# Fitting a minibinder to a Lactiplantibacillus bacteriocin immunity protein

The site on this bacteriocin immunity protein from Lactiplantibacillus posed a problem of mixed chemistry. Its helices presented leucine, isoleucine, methionine and alanine right beside aspartates, lysines and amides, so a binder had to cover greasy surface without stranding polar groups away from water.

Target sequence: MTTTAADLLQAIDTAYNDAEIQAEPELKERLMTAAKQLGDKKDYHKVAAELSQALKYWGMAHLHGPKALDAVYEATIEASRGLAYQKPYSTPKKA

Starting binder, 63 residues: SSARLAQLKGKLEFNQIAFAVWAEMLEELLRAGAPRGEIERTRGLVESTGRRIERLKRQIAAQ

Co-folded model of the target and the binder:
Amino acid sequence: MTTTAADLLQAIDTAYNDAEIQAEPELKERLMTAAKQLGDKKDYHKVAAELSQALKYWGMAHLHGPKALDAVYEATIEASRGLAYQKPYSTPKKA
Amino acid sequence: SSARLAQLKGKLEFNQIAFAVWAEMLEELLRAGAPRGEIERTRGLVESTGRRIERLKRQIAAQ
Repeated sequence: MTTTAADLLQAIDTAYNDAEIQAEPELKERLMTAAKQLGDKKDYHKVAAELSQALKYWGMAHLHGPKALDAVYEATIEASRGLAYQKPYSTPKKA
Repeated sequence: SSARLAQLKGKLEFNQIAFAVWAEMLEELLRAGAPRGEIERTRGLVESTGRRIERLKRQIAAQ
């Protein structure tokens, strides 16, 4: 359990320090918010799910985002797998 | 410059939060008697983040 939370925070940290992401104030703010939520002991599965949604919407609004977002997005998806990530009667997948 | 200082302060704030989170995770792992590999990995994250915090503090002081 804590290993997966550590993986999530490590991915957030790597993305926060990425030069392209540092140039995007909205992305920095969302990554900072996720780190603060982890510090406030929010369920890391929920932190990951909320962060992945925010990154998805940001990417849709900005055509193509920094490539470093791919790594953090994948980490948020892995961390959220402890929640119901698919409808009960659908093939589970993220796409 | 003032833009550089603001960037460094933002990085410092982020790393202080990450340090606190990893430190709490380490305490929980120790309390639970978690596998040594997991403890050592988390201790490494605490230590590396601590080194980054000290470096950032020096960089801010030099501005």

Each candidate was built from and compared with the reference, meaning the best design up to that point, and all edits were in the binder. Both structures and outcomes were computational predictions, untested by experiment.

## 1. Methionine in place of Gln7

The likely effect of methionine in place of Gln7 was that predicted binding got neither stronger nor weaker. On the binder's first helix, glutamine had hydrogen-bonded to target Gln22, which methionine only grazed. That bond was apparently worth little, perhaps because water competes well for amides. The reference stayed.

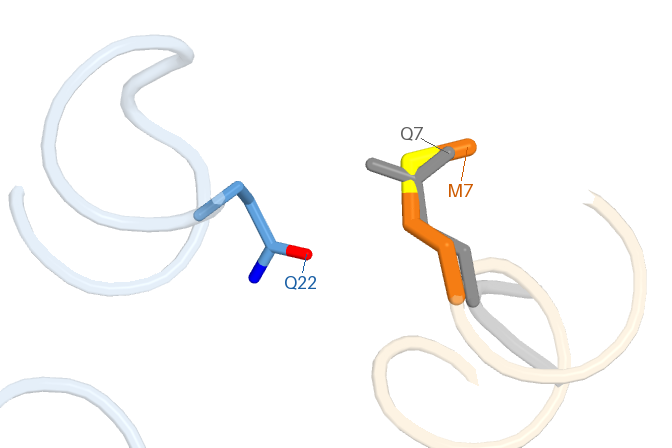
Methionine (orange) in place of Gln7 (gray), with target Gln22 (blue). Only one of the repeated predictions is pictured each time, with dashes for its possible hydrogen bonds; only those that persist from model to model count as bonds in the text.

## 2. Asparagine in place of Arg41

The computed verdict on asparagine in place of Arg41 was essentially unchanged binding. From the second helix, arginine had formed a salt bridge with target Asp7 and a hydrogen bond with target Gln10. The shorter asparagine made no lasting contact, suggesting that these links added little on balance. Arg41 was retained.

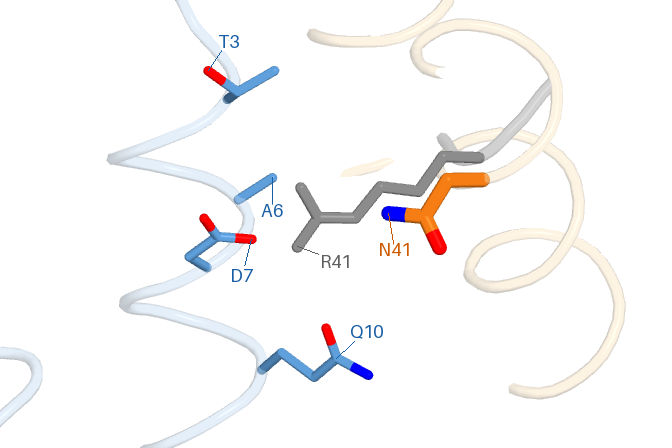
Asparagine in place of Arg41, with target Thr3, Ala6, Asp7 and Gln10.

## 3. Phenylalanine in place of Ile17

What phenylalanine in place of Ile17 did to predicted binding was weaken it. Both side chains reached from the first helix to target Ala35 and Lys36. New contacts appeared elsewhere, but binder Glu13 lost target Met32 and Lys36, and binder Gln7 lost its hydrogen bond. The ring may have been too bulky to fit without disturbing its neighbours, and the edit was dropped.

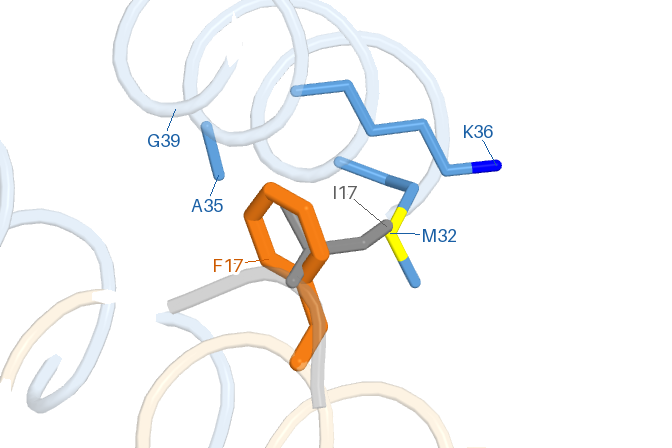
Phenylalanine in place of Ile17, with target Met32, Ala35, Lys36 and Gly39.

## 4. Isoleucine in place of Val21

With isoleucine in place of Val21, predicted binding was better than that of the reference. This first-helix position kept target Leu9 and Leu38 and now reached target Gly39, although binder Ala18 lost touch with that Leu9. The extra carbon plausibly filled space beside the glycine, which has no side chain. This candidate became the reference.

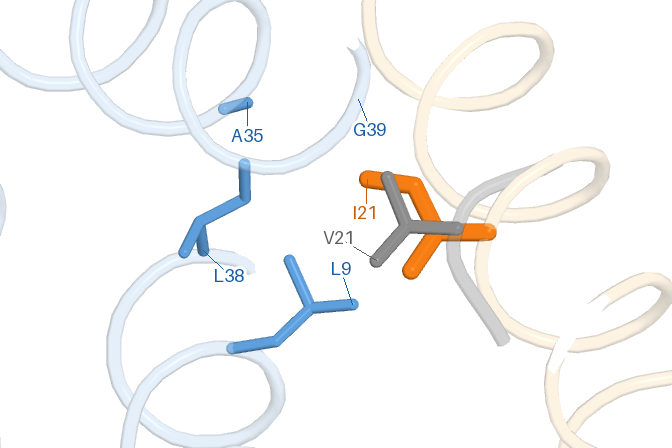
Isoleucine in place of Val21, with target Leu9, Ala35, Leu38 and Gly39.

## 5. Isoleucine in place of Phe14

The expected effect of isoleucine in place of Phe14 was that binding got much weaker. The first-helix ring had nestled among target Ile12, Asp13, Tyr16, Met32 and Ala35. Isoleucine missed Ile12, and binder Trp22, Arg41 and Leu45 also lost contacts while others formed. A shorter, branched side chain probably could not fill this pocket. Phe14 stayed.

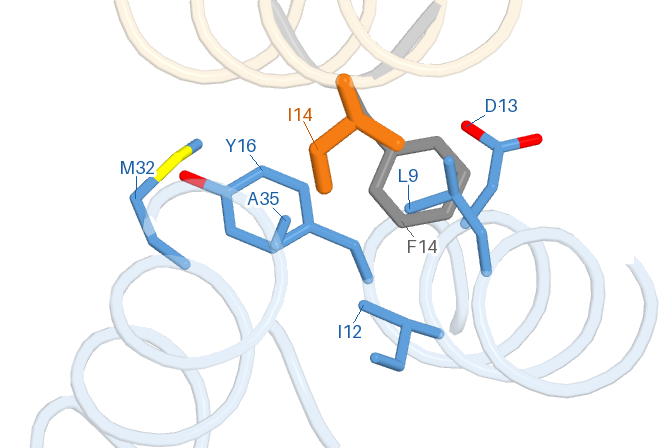
Isoleucine in place of Phe14, with the old binder laid onto the new pose, among target Leu9, Ile12, Asp13, Tyr16, Met32 and Ala35.

## 6. Lysine in place of Glu13

The modelled verdict on lysine in place of Glu13 was reduced binding. This first-helix position still touched target Met32, but its salt bridge to target Lys36 was gone. Trading an attractive pair for neighbouring positive charges was the likely cost, and the edit was discarded.

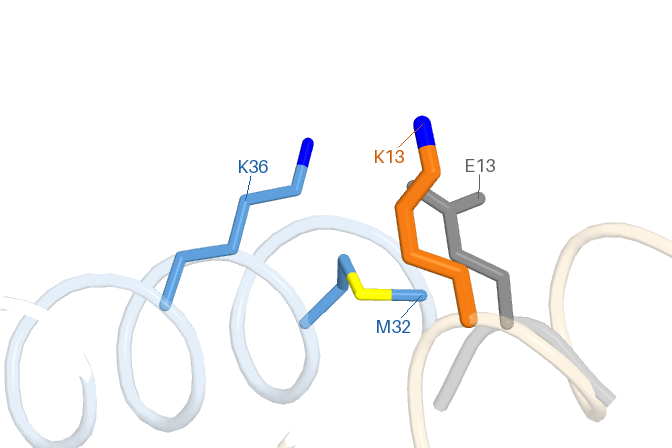
Lysine in place of Glu13, with target Met32 and Lys36.

## 7. Arginine in place of Asn15

Arginine in place of Asn15 was predicted to weaken binding. On the first helix, asparagine had only brushed target Asp13 and Asn17. Arginine made a salt bridge to that aspartate, but binder Arg52 lost its own. The arginines seemingly competed for one partner, so Asn15 stayed.

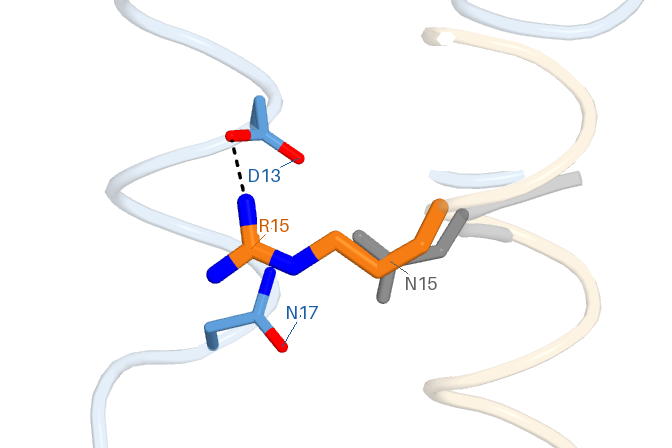
Arginine in place of Asn15, with target Asp13 and Asn17.

## 8. Methionine in place of Leu45

With methionine in place of Leu45, computed binding was better than that of the reference. Both second-helix side chains rested against target Gln10, and binder Arg41 now also touched target Ala6. A longer, unbranched chain may have settled more easily along the glutamine. This candidate became the reference.

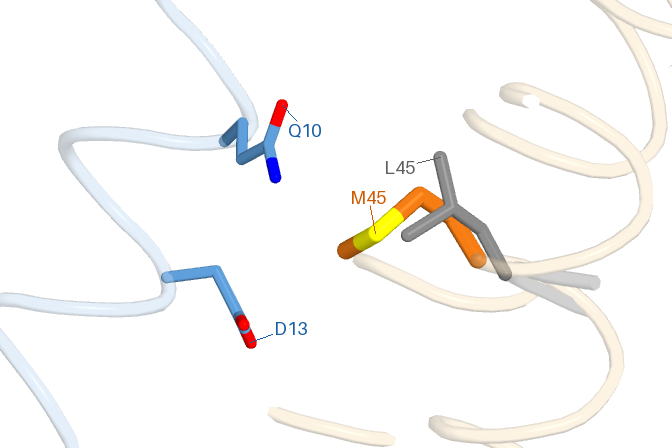
Methionine in place of Leu45, with target Gln10 and Asp13.

## 9. Valine in place of Phe14

The predicted effect of valine in place of Phe14 was that binding got far weaker. Valine kept target Asp13, Tyr16 and Met32 but reached neither Ile12 nor Ala35. Contacts shifted elsewhere too, but an underfilled hydrophobic pocket was the simplest reading. The reference stood.

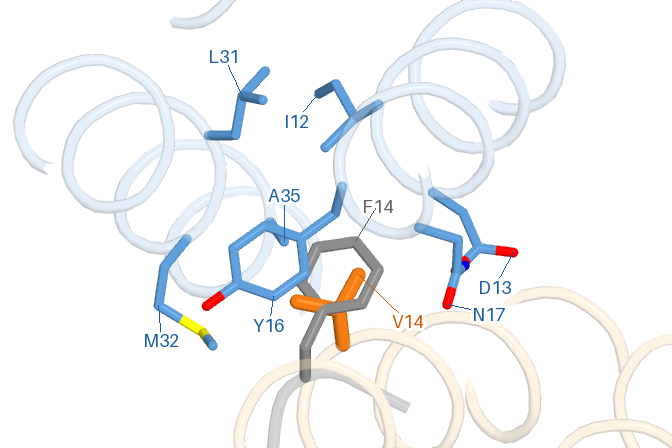
Valine in place of Phe14, with target residues including Ile12, Tyr16, Met32 and Ala35.

## 10. Alanine in place of Ser2

The verdict on alanine in place of Ser2 was about the same predicted binding. At the start of the first helix, neither residue held any steady contact with the target. The edit was not adopted.

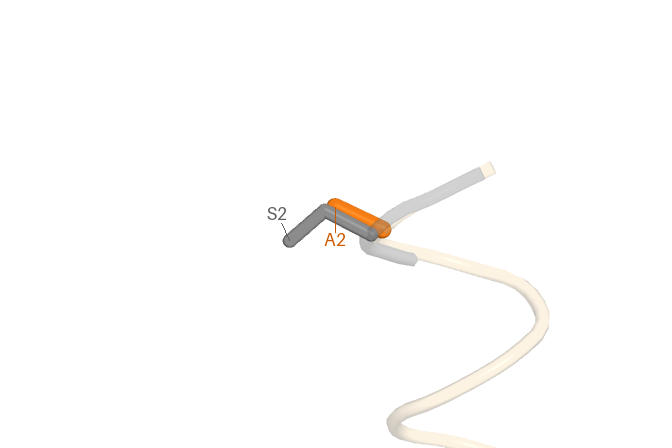
Alanine in place of Ser2, with no target residue close enough to draw.

## 11. Glutamate in place of Phe14

What glutamate in place of Phe14 did to modelled binding was weaken it severely. It gained a hydrogen bond to target Asn17, but lost target Ile12 and Ala35 and brought a negative charge close to target Asp13. Repulsion probably compounded the loss of hydrophobic contact. Phe14 was kept.

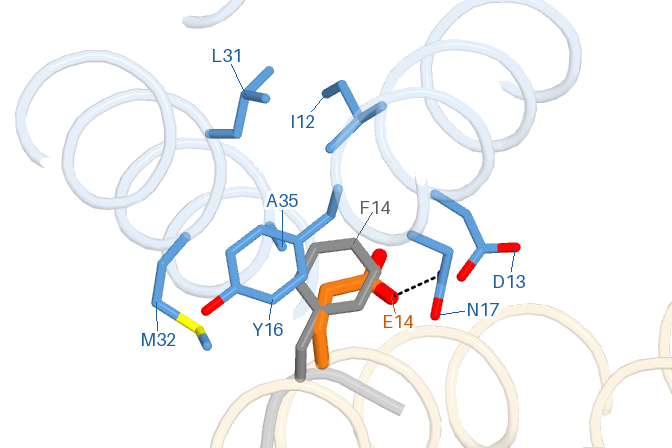
Glutamate in place of Phe14, with target residues including Ile12, Asp13, Asn17 and Ala35.

## 12. Tyrosine in place of Trp22

With tyrosine in place of Trp22, predicted binding was far worse than that of the reference. From the first helix, tryptophan had spanned target Ala6, Leu9 and Gln10. Tyrosine held only the leucine, and binder Arg41 also lost target Ala6. The smaller ring apparently covered this stretch of helix poorly, and Trp22 stayed.

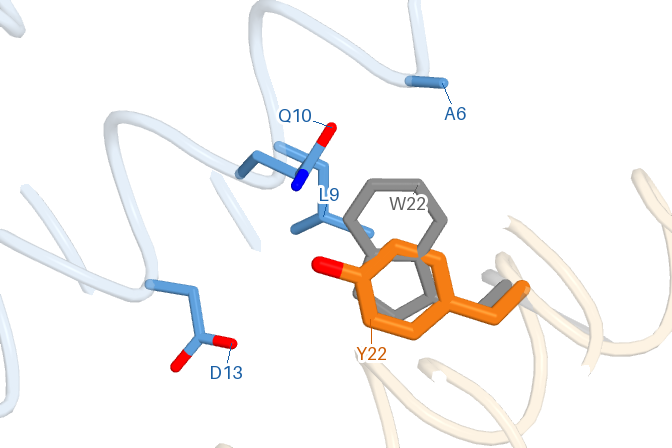
Tyrosine in place of Trp22, with target Ala6, Leu9, Gln10 and Asp13.

## 13. Tyrosine in place of Ile17

The expected effect of tyrosine in place of Ile17 was much weaker binding. Both residues lay against target Ala35 and Lys36, so the contacts did not explain the drop. Together with the phenylalanine result, it suggested a spot ill suited to aromatic bulk. Ile17 remained.

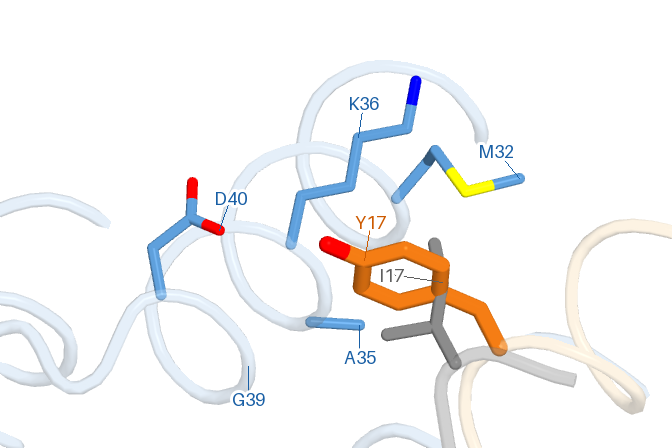
Tyrosine in place of Ile17, with target Met32, Ala35, Lys36, Gly39 and Asp40.

## 14. Aspartate in place of Glu27

The computed verdict on aspartate in place of Glu27 was roughly unchanged binding. The edit shortened a first-helix side chain while preserving its charge, and neither version engaged the target consistently. The reference did not change.

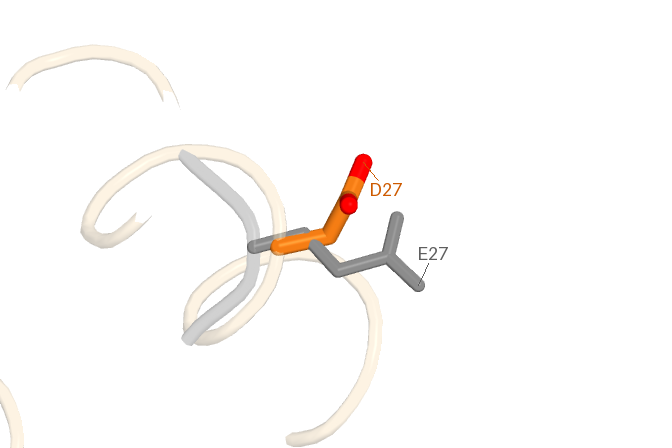
Aspartate in place of Glu27, with no target residue near enough to show.

## 15. Alanine in place of Ser2 and lysine in place of Met45

Together, alanine in place of Ser2 and lysine in place of Met45 left predicted binding about as it was. Binder position 2 remained out of contact. Lysine hydrogen-bonded to target Gln10, while binder Arg41 lost target Ala6, Asp7 and Gln10. Being long and unbranched like methionine, lysine may have fitted similarly, its new bond offsetting those losses. Neither edit was kept.

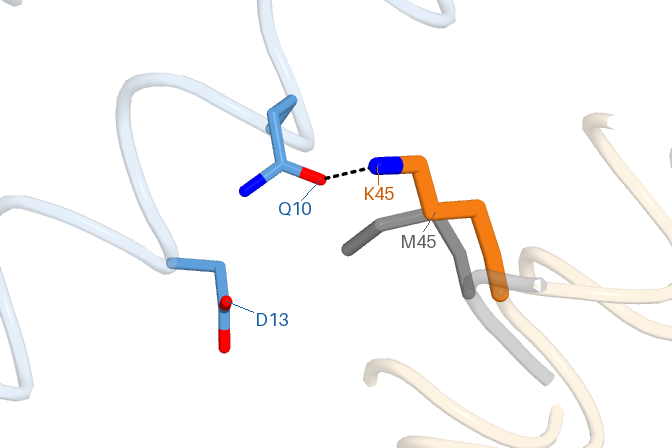
Lysine in place of Met45, with target Gln10 and Asp13.

## 16. Leucine in place of Lys11 and aspartate in place of Glu27

With leucine in place of Lys11 and aspartate in place of Glu27, modelled binding was better than that of the reference. On the first helix, lysine had touched only target Gln22, whereas leucine also lay against target Tyr16 and Asn17. The aspartate made no steady contact and had been neutral alone, so the gain probably came from leucine offering a nonpolar surface to the tyrosine. Both edits entered the reference.

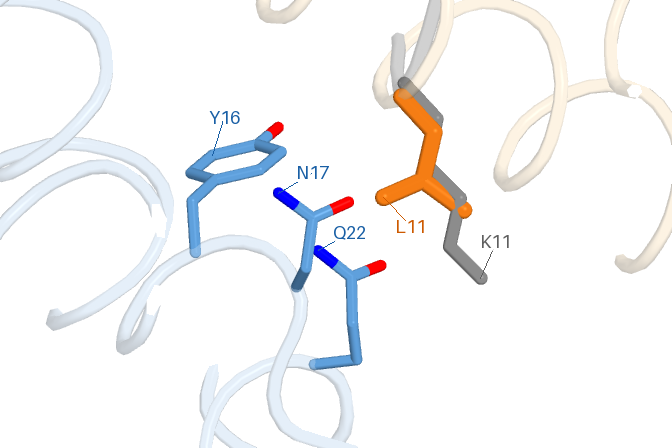
Leucine in place of Lys11, with target Tyr16, Asn17 and Gln22.

## 17. Phenylalanine in place of Trp22

The predicted effect of phenylalanine in place of Trp22 was that binding got far weaker. The ring still met target Ala6, Leu9 and Gln10, though binder Arg41 lost its hydrogen bond to that glutamine. This hardly explained the drop, since the bond had been dispensable before. As with tyrosine, a single ring may have buried too little surface. The edit was dropped.

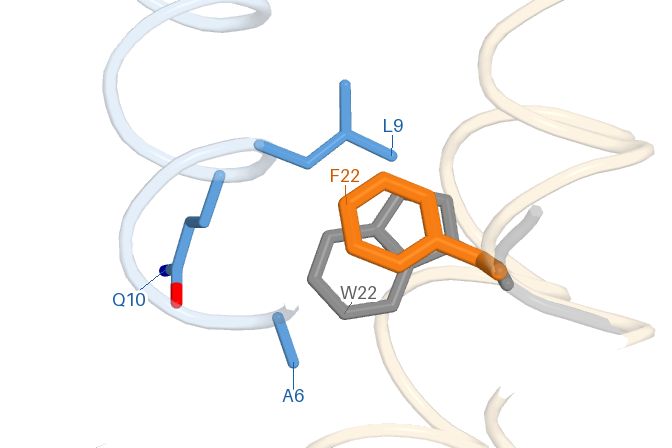
Phenylalanine in place of Trp22, with target Ala6, Leu9 and Gln10.

## The final design and what the target wanted

Candidate 16 was the best overall. It carried Leu11, Ile21, Asp27 and Met45, with a confidently modelled interface and far better predicted binding than the start.

Final sequence: SSARLAQLKGLLEFNQIAFAIWAEMLDELLRAGAPRGEIERTRGMVESTGRRIERLKRQIAAQ

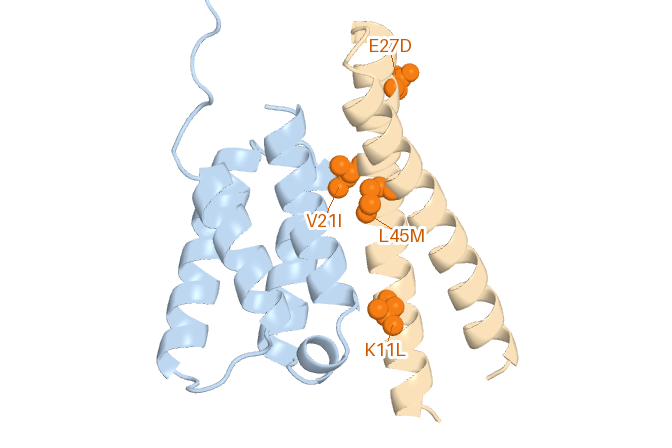
The final complex, with the target in pale blue, the binder in pale orange and side chains that differ from the start as orange spheres.

The predictions favored a hydrophobic face on the binder's first helix, anchored by Phe14 reaching target Ile12 and Ala35, and by Trp22 covering target Ala6, Leu9 and Gln10. Around these rings they favored aliphatic side chains: leucine at binder position 11 and isoleucine at 17 and 21. On the second helix, position 45 did best with a long, flexible chain beside target Gln10, either methionine or lysine.

Among polar contacts, they favored keeping binder Glu13 opposite target Lys36, while the bonds made by binder Gln7 and Arg41 appeared expendable. They argued against smaller or acidic residues at binder position 14, single rings at 22, aromatics at 17, a positive charge at 13, and an arginine at 15 competing with binder Arg52 for target Asp13.